Scientist: The target is YigI, a medium/long-chain acyl-CoA thioesterase, and the binder is a nanobody, numbered sequentially along its chain.

Target sequence: MSDFPIDNPFLESLGVRLTQWRDGYAELLMPIDASKLNRQGVLQGGAIATLLDAAAGYAGIFAASGAPARHAFTLSLTTNYLDKGLGESVTAKGFLERAGRSIFFSRGEAWVDGKLLIASAQGTFKYSRTT

Starting nanobody: QVQLQESGGGLVQPGGSLRLSCAASGSIFSIYRTGWYRQTPGNQRELVATIHADDDERYADSLKGRFTISRENAENTVYLQMNSLKPEDTAIYYCKYLTFDRSGKLKKYWGQGTQVTVSS

Modelled complex:
């Protein structure tokens, strides 16, 4: 009920919720269902990377009330898969590390059931131009 | 509906062994994970062991080496072999099934629990 609007059809189709969002930080929650699993019944690496990309990106584009909305494109995302995604839900945490005028750097962490770190990522993002 | 039948609990002396079993019946489309949890009075249930559909096994750190989870897929049954039992292992042991229905939605089922008591 305190979720932020996500307004992203792809993330919505995965059941992703933006549960925390503030300057330099974002937290997303994705339920695990069968459509997100590989043949071995483990969370698909691409689904994890999608969540990390979103969390890292949201961390750099927070806009305070009354400020113009910001958007960004991913330039690169490097993901390390640290453990199997076995559980009921994934929390992705995005952290802004450095923002320049046109580019920002963020990292992300993916946690199964809030207890097991299953992946980490670092990414570079470019702010969209607005006029 | 899925129904869980736990068995194998009881009274045992320190150093003894017990084998818990949990049989699932009813309409089961797909089993995702199964596991065992235990609970002492006044505390939350704690993880003991889980086994995933790909046979990945996870254990609480303090219990690894004494307890072994296994399953029999043809019978929809999961087992917990408990060796070298200690008084601190006294608890109610619950099995848990995580399944997917035909639409891929996660469903959770708990057994009613079986008492394990380790005392001289």
């Amino acid at each position: 009920m305190s979720d932020f609007p996500i307004d992203n059809p792809f993330l919505e189709s995965l059941g992703v919720r933006l549960t925390q969002w503030r300057d330099g930080y974002a937290e997303l929650l994705m339920p695990i269902d069968a459509s997100k699993l590989n043949r071995q019944g483990v969370l698909q690496g691409g689904a994890i990377a999608t969540l990390l990309d979103a969390a890292a990106g949201y961390a750099g584009i927070f806009a305070a009330s009354g400020a113009p909305a910001r958007h960004a494109f991913t330039l690169s995302l490097t993901t390390n898969y640290l453990d199997k995604g076995l559980g009921e839900s994934v929390t992705a945490k995005g952290f802004l590390e450095r923002a320049g005028r046109s580019i920002f750097f963020s990292r992300g962490e993916a946690w199964v059931d809030g207890k097991l770190l299953i992946a980490s990522a670092q990414g570079t993002f470019k702010y969209s131009r607005t006029t | 509906q899925v129904q869980l039948q736990e068995s194998g609990g009881g009274l045992v002396q320190p150093g003894g062994s017990l084998r818990l079993s949990c049989a699932a019946s009813g309409s089961i489309f797909s089993i995702y994970r199964t596991g065992w949890y235990r609970q002492t009075p006044g505390n939350q249930r704690e993880l003991v062991a889980t086994i995933h559909a790909d046979d990945d096994e996870r254990y609480a750190d303090s219990l690894k080496g004494r307890f072994t989870i296994s399953r029999e897929n043809a019978e929809n049954t999961v087992y917990l072999q408990m060796n070298s039992l200690k008084p601190e292992d006294t608890a109610i042991y619950y099995c848990k099934y995580l399944t997917f229905d035909r639409s891929g939605k996660l469903k959770k089922y708990w057994g009613q629990g079986t008492q394990v008591t380790v005392s001289s």

Where does it sit?

Colleague: Mostly on loops, spanning the target's Ile32 to Val42 and Asp83 to Glu88, a mix of hydrophobic and charged surface. All structures and binding effects here are computed by a model, not measured.

Scientist: Take Y32T with F100Y. The binder's Tyr32, in CDR1, lies against the target's Leu37 and Gly87 and hydrogen-bonds to the Gly87 backbone. Its Phe100, in CDR3, covers Asp33, Ala34 and Leu37.

Colleague: The pair is computed to be strongly unfavorable, with no reliable placement on the target. Losing a ring or adding a hydroxyl near Leu37 could be responsible.

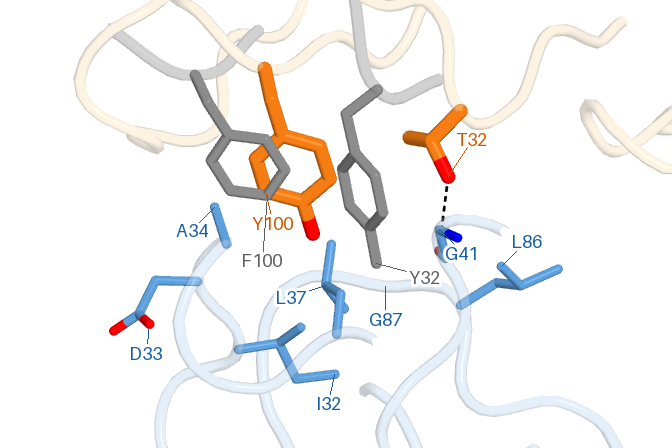
Y32T and F100Y near target Ala34, Leu37 and Gly87, with old side chains gray, new ones orange and target residues blue. Each close-up shows one of several predicted models, with close polar atoms joined by dashes; some don't hold up in repeat predictions, and the text doesn't count them.

Scientist: What about R58I? Arg58, in CDR2, forms a salt bridge with the target's Asp83.

Colleague: That is also computed to be very unfavorable, and the pose becomes uncertain. Isoleucine presumably lacks the reach and charge to pair with aspartate.

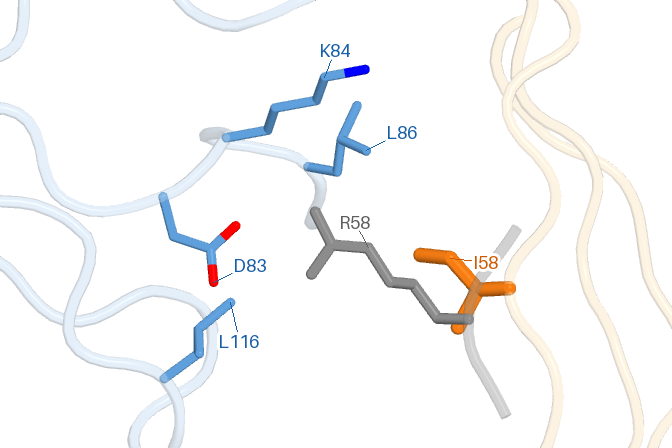
R58I beside target Asp83, Lys84 and Leu86.

Scientist: And D54L with R58K? In CDR2, Asp54 pairs with the target's Lys84, as Arg58 does with Asp83.

Colleague: Together they are computed to be unfavorable. No dependable pose emerges, and disturbing either salt bridge might explain it.

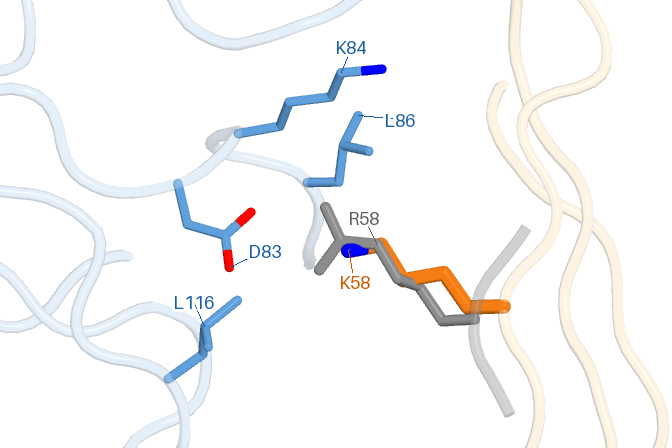
R58K near target Asp83, Lys84 and Leu86.

Scientist: How about R33Q with F100D? Arg33, in CDR1, rests on the target's Leu86, and Phe100 on Asp33, Ala34 and Leu37.

Colleague: This variant is computed to be highly unfavorable and finds no convincing position. A carboxylate may suit neither Leu37 nor the like-charged Asp33, though Gln33 could share the blame.

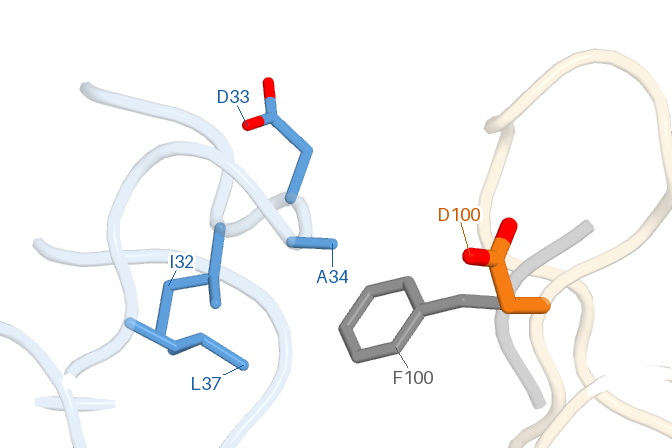
F100D, laid onto the earlier design's pose, near target Asp33, Ala34 and Leu37.

Scientist: L98S changes a CDR3 leucine that leans on the target's Glu88.

Colleague: The mutation is computed to be unfavorable, leaving the pose unresolved. Serine is probably too small to support the glutamate side chain.

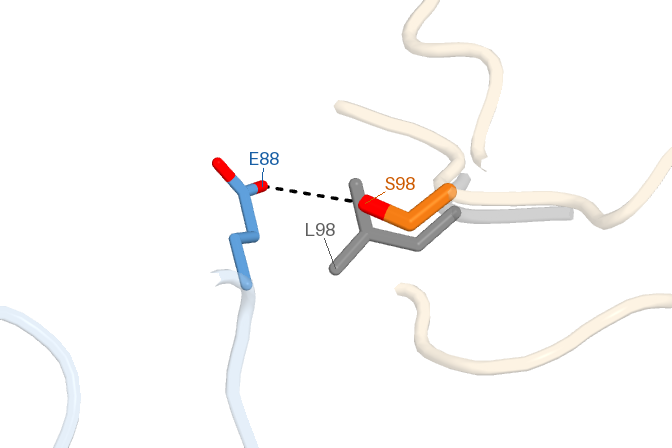
L98S beside target Glu88.

Scientist: What does R58K do alone, at the salt bridge to Asp83?

Colleague: It is computed to be strongly unfavorable, again without a trustworthy pose. Since lysine and isoleucine both lose out, charge alone seems insufficient. Arginine's longer reach and flat, hydrogen-bonding guanidinium group probably matter.

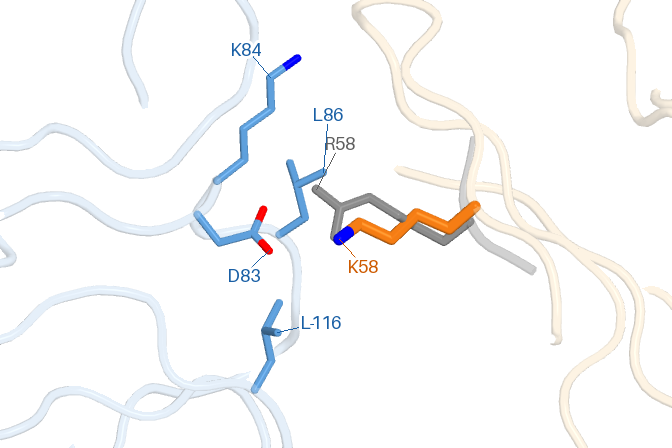
R58K with target Asp83, Lys84 and Leu86.

Scientist: And R33M, replacing the arginine against Leu86?

Colleague: This one is computed to be favorable and becomes the running best. Met33 keeps the Leu86 contact, and the binder's Lys108 settles against Glu88, although Asp54 loses its salt bridge to Lys84. An uncharged, nonpolar chain is plausibly a better neighbor for leucine.

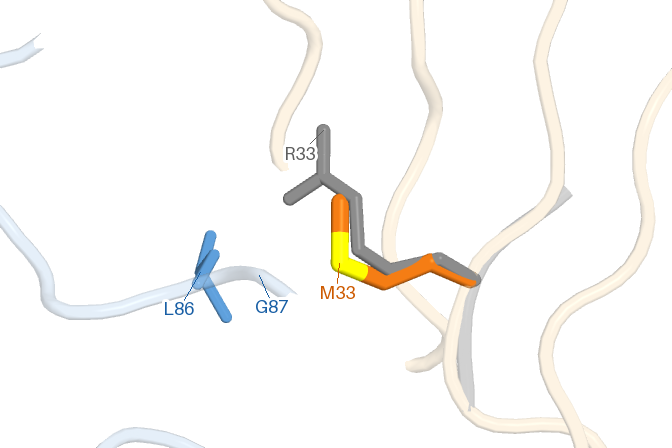
R33M near target Leu86 and Gly87.

Scientist: On that background, what about D54T? Asp54 now only grazes the target's Gln40.

Colleague: The effect is computed to be neutral, so it isn't kept. Thr54 meets Gly41, and Arg58 hydrogen-bonds to the Leu86 backbone. But Met33 leaves Leu86 and the binder's His52 leaves Gly41, so gains and losses may cancel.

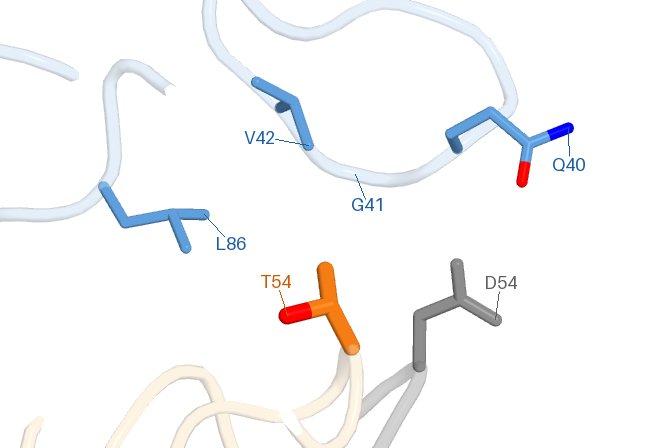
D54T among target Gln40, Gly41 and Val42.

Scientist: Consider H52W. His52, in CDR2, touches the target's Gly41 and Leu86 and hydrogen-bonds to the Gly41 backbone.

Colleague: Tryptophan is computed to be favorable, and joins Met33 in the running best. It gives up Gly41 to lie across Leu86 and Gly87, while Met33 loses Leu86. Asp54 regains its Lys84 salt bridge and contacts Gln40 and Val42. The broad ring likely suits the flat surface that a glycine leaves open beside leucine.

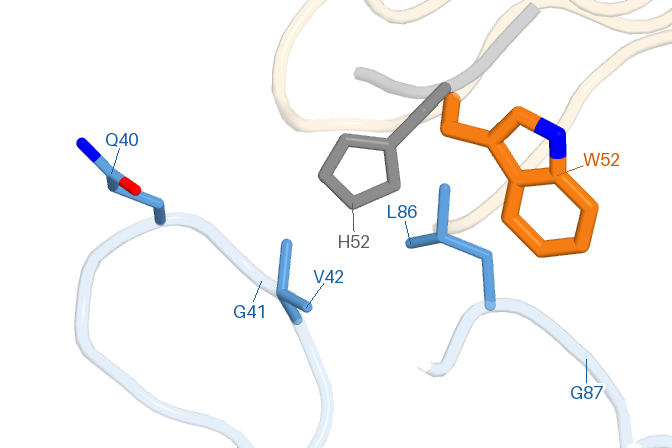
H52W near target Gly41, Leu86 and Gly87.

Scientist: What of I31L? Ile31, in CDR1, has no lasting contact with the target.

Colleague: It is computed to make little difference and is dropped. Leucine doesn't engage the target either.

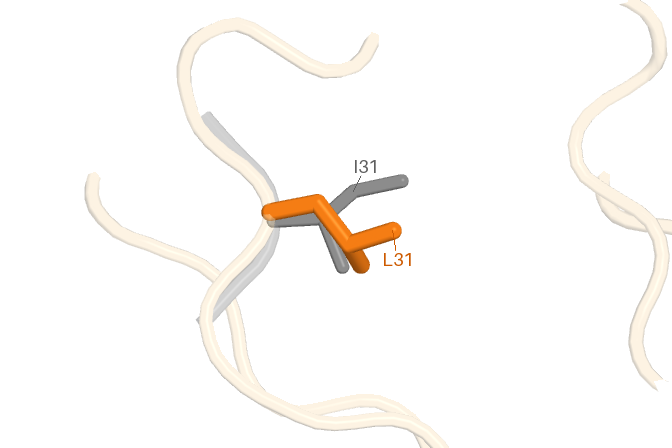
I31L, with no target residue close enough to be drawn.

Scientist: And G104K? Gly104, in CDR3, makes a backbone-to-backbone hydrogen bond with the target's Ala34.

Colleague: The change is computed to be neutral, so glycine stays. Lys104 preserves the bond and adds contact with Ala34 and Ser35. A main-chain bond can survive a new side chain, and the added contact apparently contributes little.

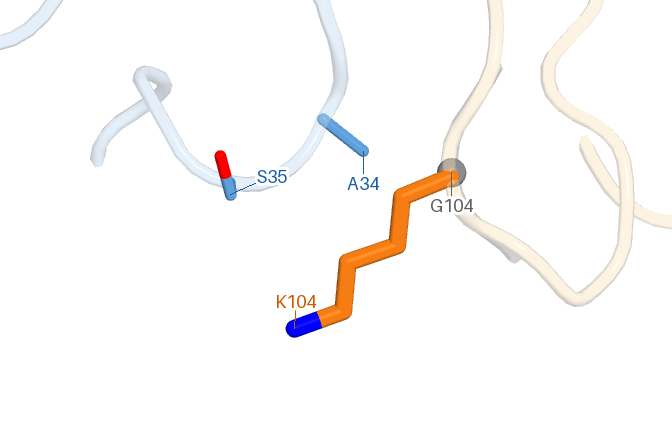
G104K beside target Ala34 and Ser35.

Scientist: Suppose Y32L comes with G104F. Tyr32 contacts Leu37 and Gly87, and Gly104 bonds to Ala34.

Colleague: That combination is computed to be markedly unfavorable, and the model cannot place it with confidence. Leucine lacks tyrosine's ring and hydroxyl, but a bulky Phe104 might also crowd the interface.

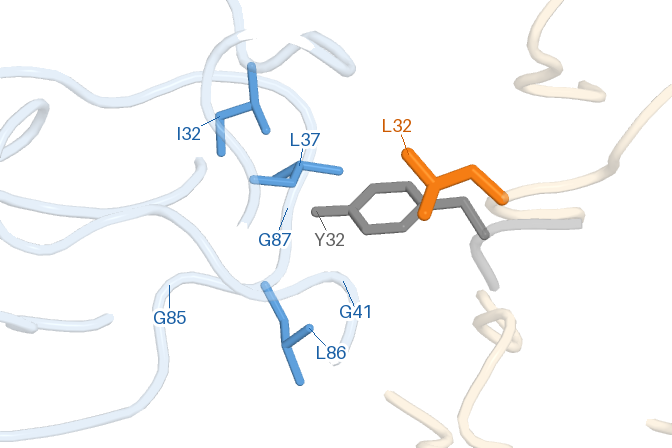
Y32L near target Leu37, Leu86 and Gly87.

Scientist: What about Y32F with F100H? Both original rings touch Leu37, with Tyr32 also bonding to Gly87 and Phe100 covering Asp33 and Ala34.

Colleague: The outcome is computed to be strongly unfavorable. Phe32 contacts Ile32, Leu37 and Leu86 of the target, but loses the Gly87 bond. His100 keeps Asp33 and Ala34 and hydrogen-bonds to the Ile32 backbone, but leaves Leu37. The binder's Asp56 also loses its salt bridge to Lys84. The missing hydroxyl, the smaller polar ring, or both could be the cause.

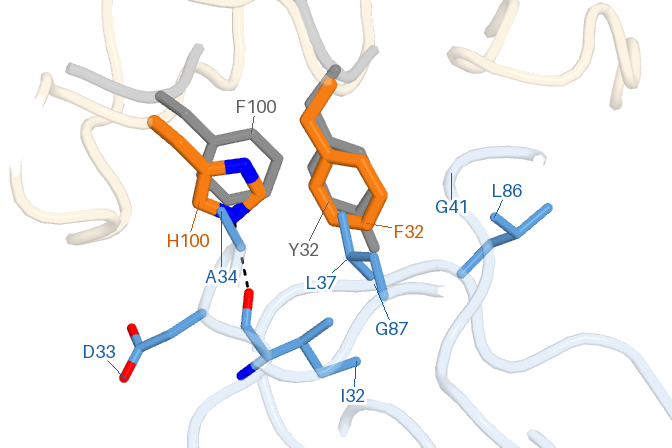
Y32F and F100H around target Ile32, Ala34, Leu37 and Gly87.

Scientist: How does S30R with D54T fare? Ser30, in CDR1, makes no stable contact. Asp54 touches Gln40 and Val42 and pairs with Lys84.

Colleague: Jointly they are computed to be favorable, and both enter the running best. Arg30 only brushes Ala34, Leu37 and Gly41, while Thr54 sits against Gly41. Arg58 now lies on Leu86 and hydrogen-bonds to the backbones of Lys84 and Leu86, which may outweigh the lost salt bridge. D54T alone is neutral before Trp52 arrives, but that different background leaves the credit unassigned.

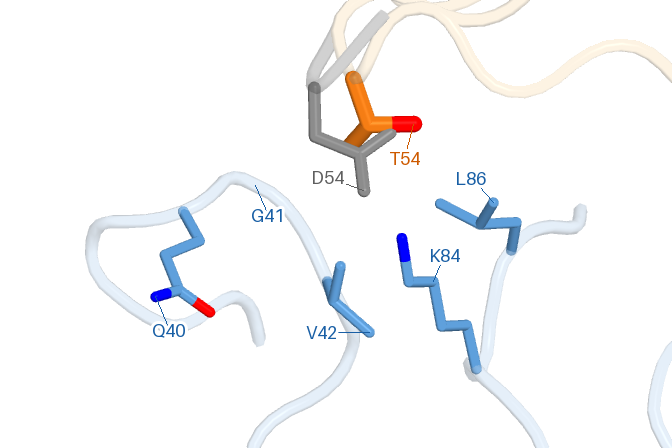
D54T near target Gly41, Val42 and Lys84.

Scientist: Does G104K behave differently on this background, where Gly104 still bonds to Ala34?

Colleague: It is again computed to be neutral and isn't adopted. Lys104 retains the bond and touches Ala34 and Ser35, and Lys108 gains contact with Glu88, without evident benefit.

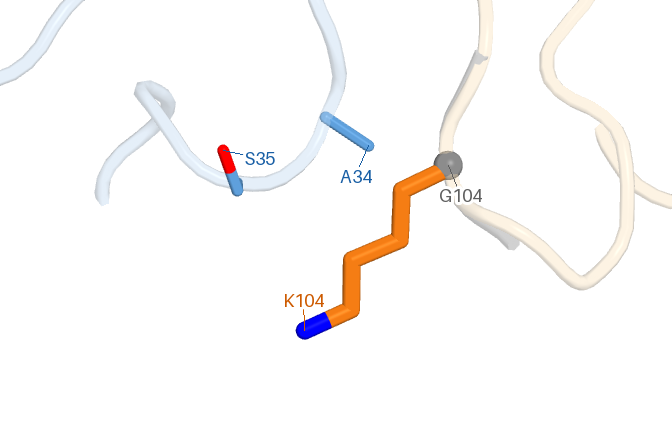
G104K next to target Ala34 and Ser35.

Scientist: And A53S with G104K? Ala53, in CDR2, has no persistent target contact, and Gly104 has its Ala34 bond.

Colleague: The pair is computed to leave binding about unchanged, so neither is kept. Ser53 finds no steady partner, and Lys104 repeats its contacts with Ala34 and Ser35.

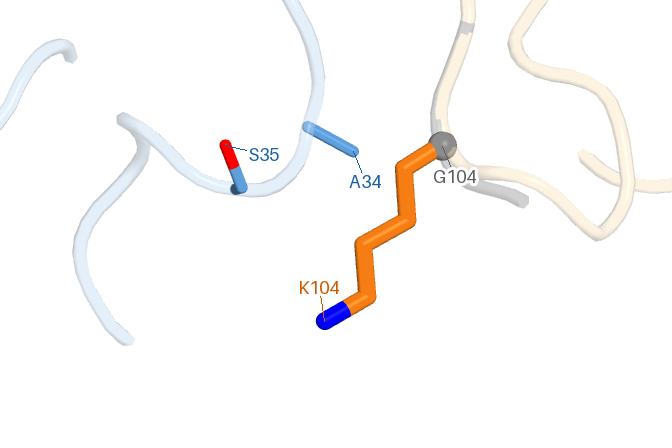
G104K alongside target Ala34 and Ser35.

Scientist: Which design comes out best overall?

Colleague: The one carrying S30R, R33M, H52W and D54T. It is computed to be far more favorable than the start, with a confidently predicted interface.

Final nanobody: QVQLQESGGGLVQPGGSLRLSCAASGSIFRIYMTGWYRQTPGNQRELVATIWATDDERYADSLKGRFTISRENAENTVYLQMNSLKPEDTAIYYCKYLTFDRSGKLKKYWGQGTQVTVSS

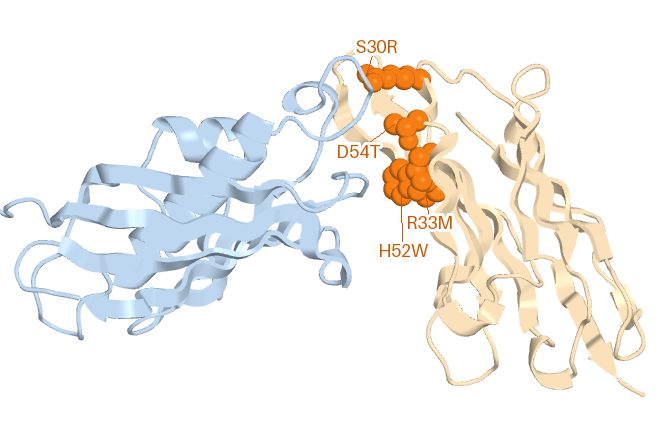
The whole final complex, with the target pale blue, the binder pale orange and side chains that differ from the start as orange spheres.

Scientist: So what does this target want from a binder?

Colleague: Around the target's Leu86 and Gly87, the predictions favor a broad aromatic at binder position 52 and methionine over arginine at 33. They favor keeping Tyr32 and Phe100 against Leu37, although those are only ever changed in pairs.

They also favor arginine at 58, which ends up bonding to the target's backbone, with Asp56 paired to Lys84. The target's Glu88 is met by positive charges from Lys96 and Lys108 and by nonpolar bulk from Leu98 and Leu106. Position 104 supplies a backbone bond to Ala34 with either glycine or lysine, and Thr54 against Gly41 is favored in company with Arg30.

The predictions argue against lysine or isoleucine at 58, serine at 98, and variants that replace the rings at 32 and 100. Conservative swaps at 31 and 53, which make no steady contact, appear to offer little.